# Shaping a nanobody interface against the YidE RCK domain

The target was the RCK C-terminal domain of YidE, a putative transport protein from Escherichia coli O157:H7.

Target sequence: QQHESSRTNGGALIKTINIRVENPNLHDLAIKDVPILNGDKIICSRLKREETLKVPSPDTIIQLGDLLHLVGQPADLHNAQLVIGQ

Starting nanobody: EVQLLESGGGEVQPGGSLRLSCAASGFTLSDYTMSWYRQAPGKQREWVSTIGRSGTTYYAESVKGRFTISRDNAKNTLYLQMSSLRAEDTAVYYCATRDLYRWDPLGFPYVYWGQGTLVTVKP

Backbone model:
């Protein structure tokens, strides 16, 4: 179940969502190796695995079931949902 | 050349068991995340199970407790042990793994698929 929050400041629309890693083809990849996450469009600010919450680095390995807290523009976040999961 | 060849499908009564095999060639299976998917007639392909490089296993809720994914690294083969089979498990089963390097323009990884093996659970 995804959770979205947003804050609008006069023209820049940046949203946050939580996306669960549901695409098994992304399992065991470092964040830096996933194109939708390795750029300047989306920031993965937190990663929750089971009960552990952490701030990931580019070398952090994602796994199925991880909950990723993503920050970016709505169109980029929508594409991330399509690739990664909901 | 990467190839995946599924086998072991067939007809089975409800409550029965089957073991599917996926012989991999062209790569070392244990270096990759490997998955099983299935597609019933008229439905979208759905994920069934995944085994990661470390051996950690994951299952869709609909098969948890009934299916077991495993691999034999010496034979370079992936398995899916299916038990307590139900009519809704009837589908073509595919094994799959991602390409290490290729991504489509939308950011999806390219995926290698086998040709599939049919499992039919009688009504």
């Amino acid at each position: 179940q995804q959770h979205e929050s947003s804050r609008t400041n006069g023209g820049a629309l940046i949203k946050t969502i939580n996306i669960r890693v549901e695409n098994p083809n992304l399992h065991d990849l470092a964040i830096k190796d996933v194109p939708i996450l390795n750029g300047d469009k989306i920031i993965c600010s937190r990663l929750k695995r089971e009960e552990t919450l952490k701030v990931p680095s580019p070398d952090t390995i994602i796994q199925l079931g991880d909950l990723l807290h993503l920050v970016g523009q709505p169109a980029d976040l929508h594409n991330a949902q399509l690739v990664i999961g909901q | 050349e990467v190839q995946l060849l599924e086998s072991g499908g067939g007809e089975v009564q409800p409550g029965g068991s089957l073991r599917l095999s996926c012989a991999a060639s062209g790569f070392t299976l244990s270096d990759y995340t490997m998955s099983w998917y299935r597609q019933a007639p008229g439905k979208q392909r759905e994920w069934v199970s995944t085994i990661g490089r470390s051996g950690t296993t994951y299952y869709a809720e609909s098969v948890k407790g009934r299916f077991t994914i495993s691999r034999d690294n010496a034979k370079n083969t992936l398995y899916l042990q299916m038990s307590s089979l139900r009519a809704e498990d009837t589908a073509v089963y595919y094994c799959a793994t991602r390409d290490l390097y290729r991504w489509d323009p939308l950011g999806f990884p390219y995926v290698y698929w086998g040709q599939g093996t049919l499992v039919t659970v009688k009504p």

The site centred on the target stretch P24 to L29, where polar N25, H27 and D28 lay among nonpolar side chains. Target residues P35, L64, L82 and V83 extended the nonpolar surface. Numbering runs sequentially along each chain and follows no antibody scheme.

All structures and outcomes here were computed, and none was measured in a laboratory. Each step made one swap in the nanobody and was compared with the template, meaning the best design up to that point.

## The contacts around target H27

The first step, T33L in CDR1, was predicted to be severely damaging. The threonine had rested against target H27 and hydrogen-bonded to target D28, whereas the leucine variant could not be placed with confidence. Leucine is larger and has no hydroxyl, and either difference could have mattered.

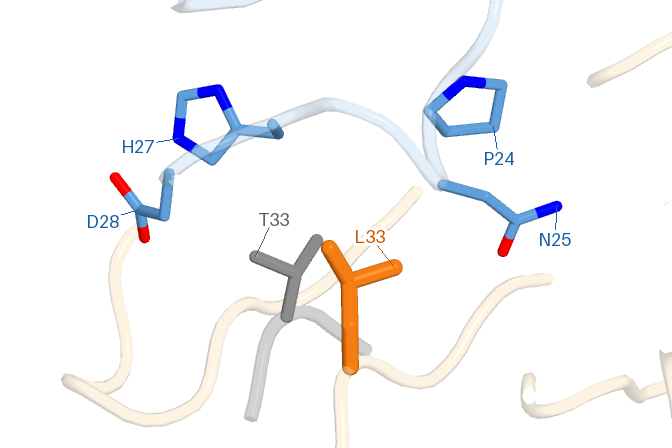
T33L, with the old side chain in gray, the new one in orange, and target P24, N25, H27 and D28 in blue. The close-ups each come from a single predicted structure, whose polar contacts are dashed; the text goes by what most predictions agree on, which may be fewer bonds.

T33N came out behind in the prediction. Asparagine can form hydrogen bonds, yet it too left the binding mode uncertain. Polarity alone therefore seemed insufficient, and the compact shape of threonine probably counted as well. T33 stayed.

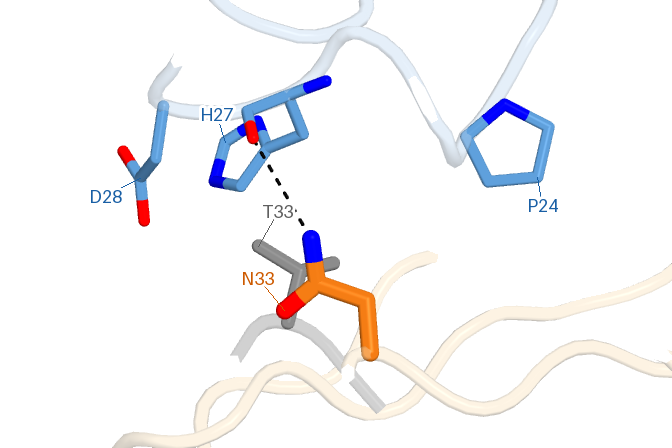
T33N beside target P24, H27 and D28.

T50V, in CDR2, was strongly disfavored by the calculation. The threonine had lain against target P24 and L64, and no reliable arrangement emerged with valine. A nonpolar group of similar size might have suited such neighbours, so the contacts did not explain the result.

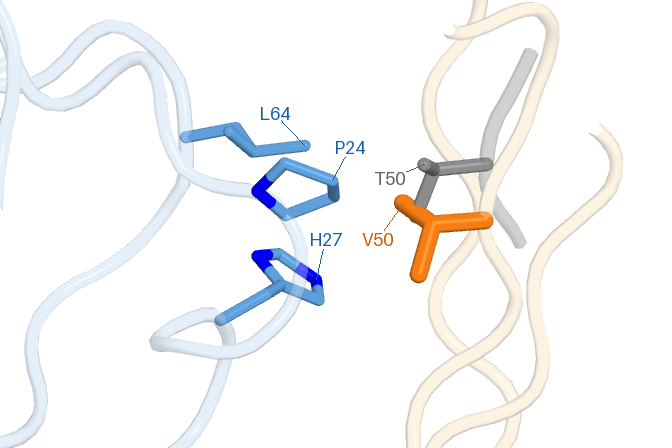
T50V among target P24, H27 and L64.

## CDR3 against the target helices

F108P fell far behind the template in the prediction. The phenyl ring had covered target L82 and V83, and the proline variant had no dependable placement. Proline removes the aromatic surface and restricts the backbone, so the swap may have both exposed this hydrophobic patch and distorted the loop.

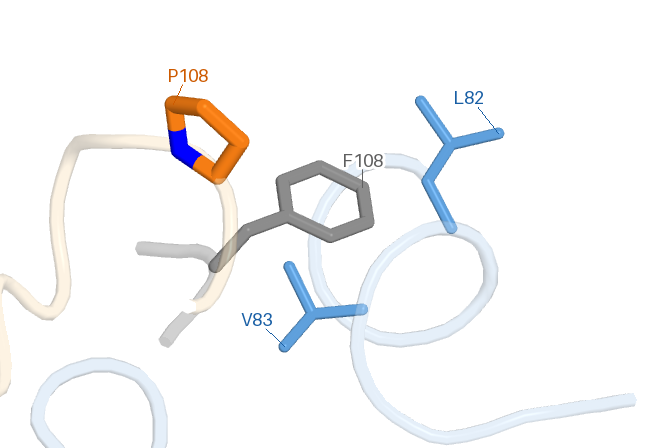
F108P laid onto the template's pose, with target L82 and V83.

R98P was expected to enhance affinity greatly, and it became the template. Arginine had contacted target N25 and L29. Proline kept only N25, while binder L100 took up the contact with target L29 and binder T50 lost its contact with target P24. A small, rigid residue near the base of CDR3 plausibly shaped the loop so that the two leucines could meet.

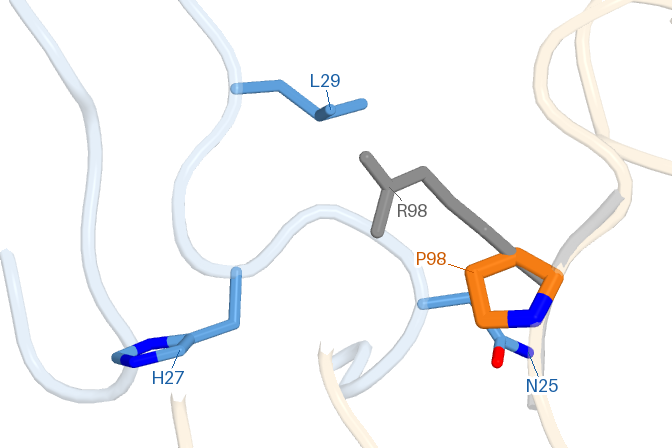
R98P with target N25, H27 and L29.

V111K, later in CDR3, was predicted to be highly damaging. Valine had only grazed target N25, yet with lysine the complex could not be modelled confidently. The long, charged side chain may have disturbed the loop's own packing.

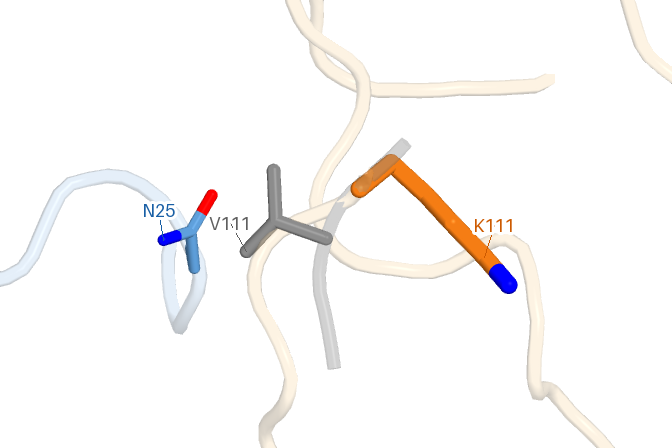
V111K laid onto the template's pose, near target N25.

P98L was heavily disfavored by the calculation. Proline had sat against target N25, while leucine yielded no trustworthy binding mode. Both are nonpolar, which suggested that the benefit of proline came from its size or its backbone constraint.

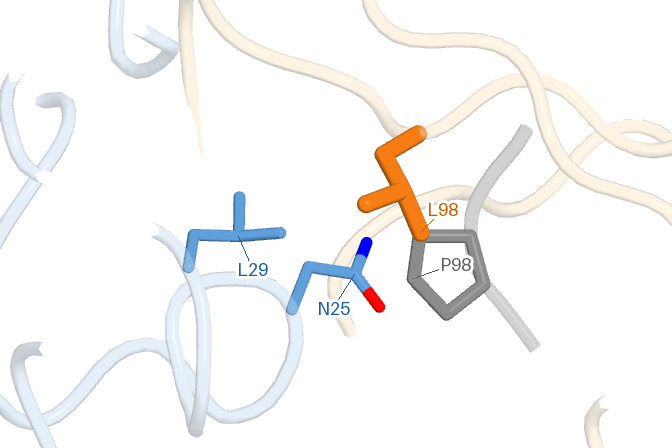
P98L next to target N25 and L29.

V111Y was expected to reduce affinity sharply. In place of valine's glancing contact with target N25 came an uncertain complex. Since a neutral aromatic ring fared as poorly as lysine, bulk seemed the likelier shared problem. The template still carried R98P alone.

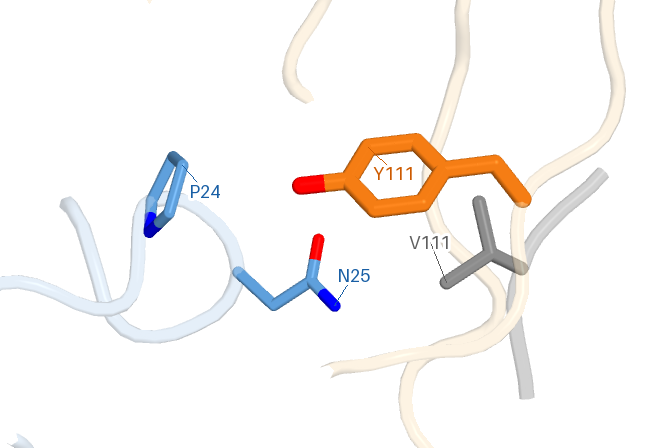
V111Y with target P24 and N25.

## CDR2 beside target P24

T50L came out ahead in the prediction and was carried forward. In this template the threonine had contacted only target L64. Leucine instead reached target P24 and H27, while the binder's framework residue W47 settled against target L64. Valine had done badly here, though before R98P was present, so the gain probably depended on leucine's longer reach or different branching as well as its nonpolar character.

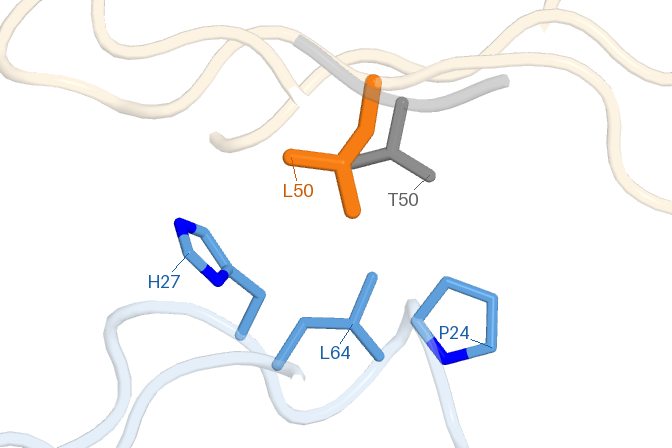
T50L among target P24, H27 and L64.

## CDR3 from target N25 to P35

P98T was disfavored by the calculation. Threonine replaced proline's packing with a hydrogen bond to the backbone of target N25. Binder W103 also gained contact with target V34, and binder V111 with target N25. These additions apparently did not make up for the loss of the proline ring.

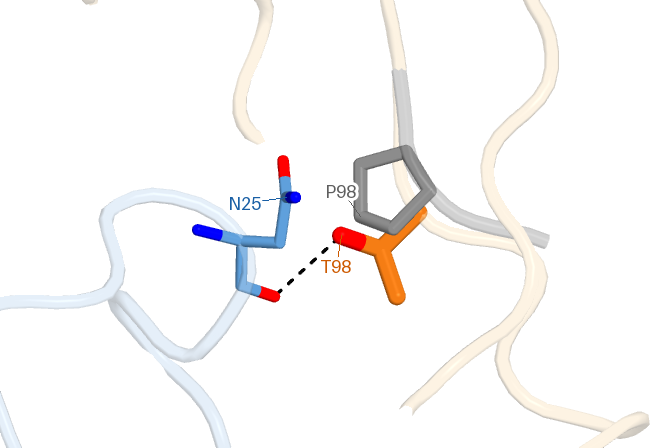
P98T beside target N25.

W103Y was predicted to be very damaging. Tryptophan had spread across target L26, L29 and P35. Tyrosine kept P35 and hydrogen-bonded to the backbone of target D33, but it gave up both leucines, and binder L100 also parted from target L29. The new polar bond seemed a poor exchange for the broad nonpolar face of the indole.

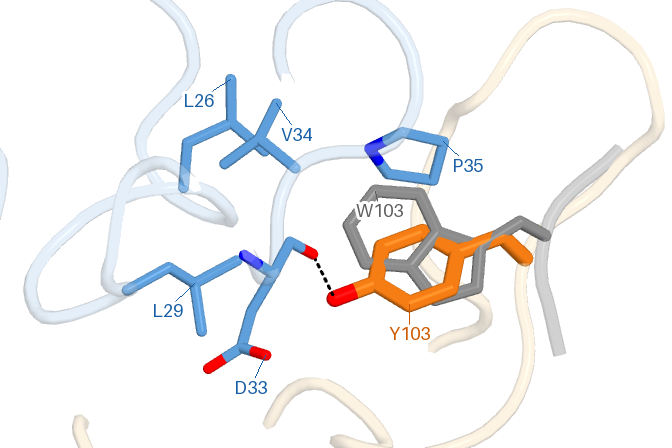
W103Y with target L26, L29, D33, V34 and P35.

P98Q came out far behind in the prediction. Glutamine stayed against target N25 and bonded to its backbone, and binder P109 gained contact with the same residue. However, binder L100 lost target L29, a contact that had survived with threonine, which may explain the larger penalty. The template kept P98 and W103.

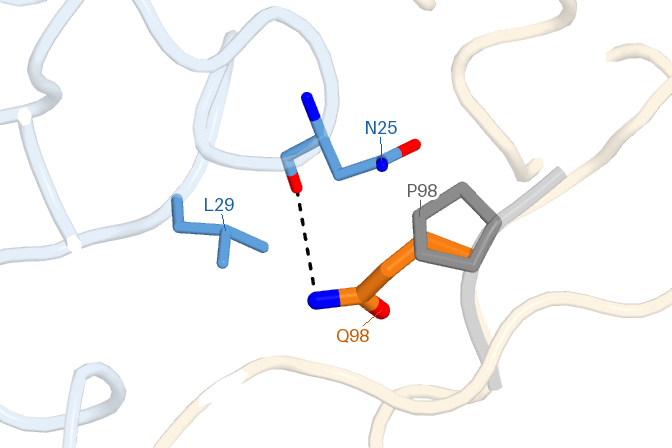
P98Q near target N25 and L29.

## CDR2 along the target loops

Y58K was predicted to be advantageous and joined R98P and T50L in the template. Like tyrosine, lysine lay against target H27 and L64, and it added a hydrogen bond to the L64 backbone. Its methylene chain can provide packing while its amino group reaches a carbonyl oxygen.

Nearby, binder L50 gained contact with target L64, and binder S54 bonded to target D28 through both backbone and side chain, while binder R53 lost its salt bridge to that aspartate. The benefit may have come from this whole readjustment of CDR2.

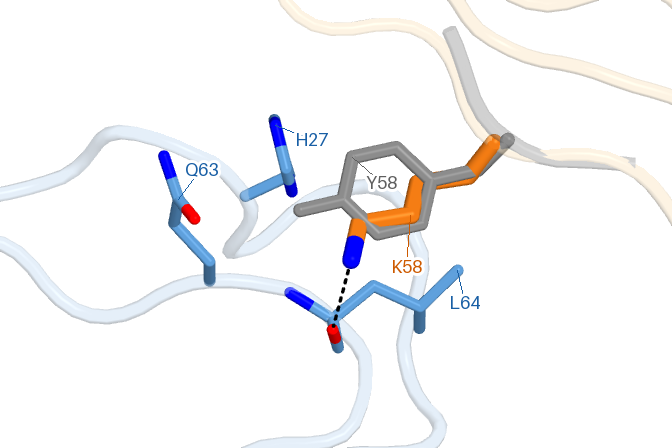
Y58K with target H27, Q63 and L64.

S54N was expected to reduce affinity and was not kept. Serine's hydrogen bonds to target D28 disappeared, and asparagine merely brushed that residue. The short serine probably let both its hydroxyl and its backbone approach the aspartate, a geometry the larger amide did not reproduce.

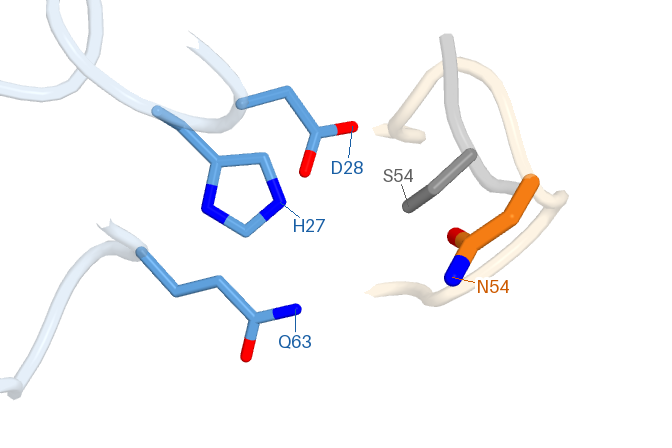
S54N beside target H27, D28 and Q63.

## CDR3 around target N25 and L29

P98Q, now made in the template containing K58, was strongly disfavored by the calculation. Where proline had fitted against target N25, glutamine only skimmed target N25 and L29, and binder L100 again lost target L29. This recurring loss supported the idea that position 98 helped to place its neighbours in the loop.

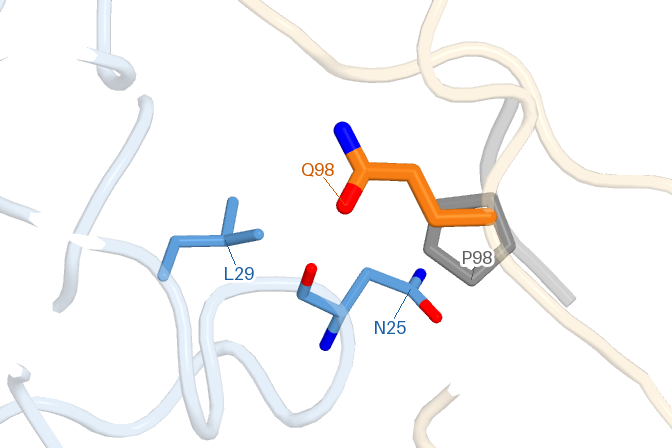
P98Q with target N25 and L29.

W103Y, repeated in this template, trailed in the prediction. Tyrosine again held target P35 and bonded to the backbone of target D33 while leaving target L26 and L29, and binder L100 lost its contact too. This time binder P109 gained contact with target L26, which may have made the penalty smaller than before.

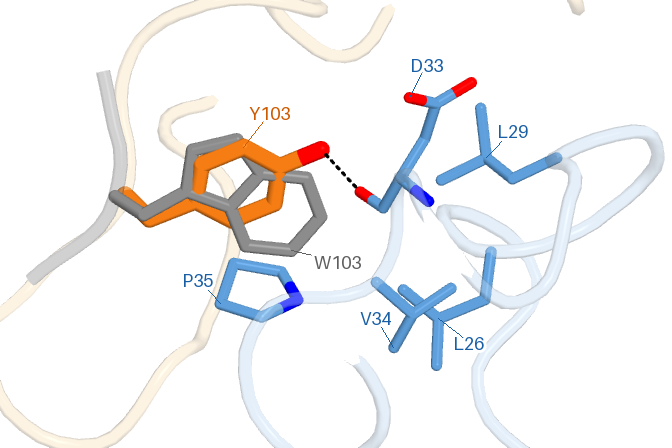
W103Y among target L26, L29, D33, V34 and P35.

V111L was predicted to be damaging, so valine remained. Leucine made fuller contact with target N25, and the binder's framework residue Y37 gained a hydrogen bond to it, but binder T33 came away from target H27. Extra bulk may have shifted the interface, tightening one region at the expense of another.

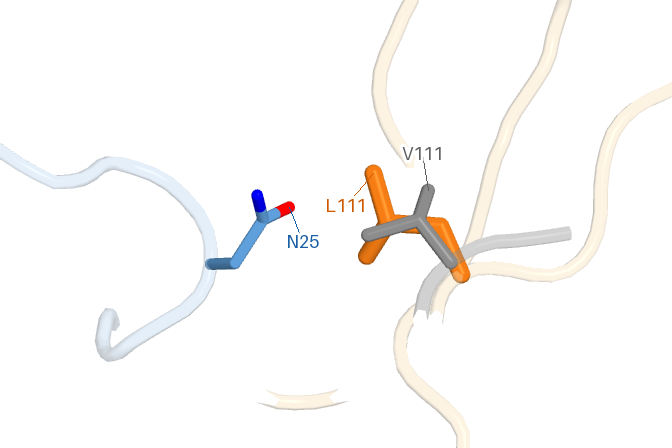
V111L next to target N25.

## The interface as a whole

The best design of the series carried R98P, T50L and Y58K. It came out far ahead of the starting nanobody in the prediction, and its interface was modelled with confidence.

Final nanobody: EVQLLESGGGEVQPGGSLRLSCAASGFTLSDYTMSWYRQAPGKQREWVSLIGRSGTTKYAESVKGRFTISRDNAKNTLYLQMSSLRAEDTAVYYCATPDLYRWDPLGFPYVYWGQGTLVTVKP

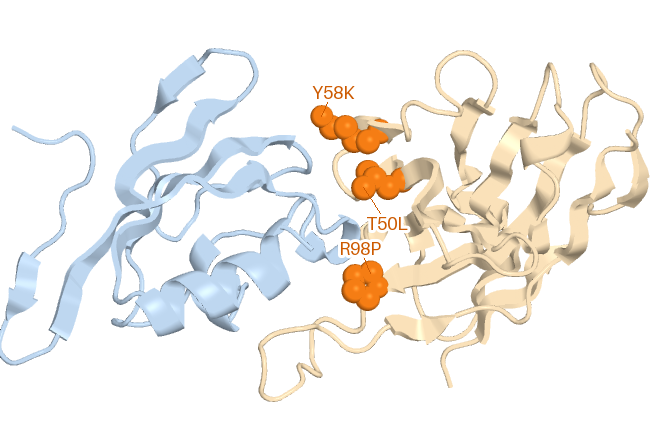
The final complex, with the target in pale blue, the binder in pale orange, and the side chains that differ from the start as orange spheres.

The predictions favored a CDR3 that covered the target's nonpolar surface, with binder W103 across target L26, L29 and P35, binder L100 on target L29, and binder F108 on target L82 and V83. Proline was preferred at binder position 98, against target N25, and a compact valine at 111.

Around target H27 and D28, the calculation favored small hydroxyl-bearing residues at binder positions 33 and 54. In the final model, binder T33 and T56 hydrogen-bonded to target H27, and binder R53 and S54 to target D28. Beside target P24 and L64, where binder W47 also lay, the preferred residues were leucine at binder position 50 and, at 58, a lysine able both to pack and to reach the target backbone.

The predictions argued against enlarging binder positions 33, 54 or 111, putting valine at 50, replacing P98, or reducing the aromatic surface at 103 or 108. A new hydrogen bond accompanied a predicted gain when the residue kept its packing, as at 58, but it did not compensate for giving up the proline or the tryptophan.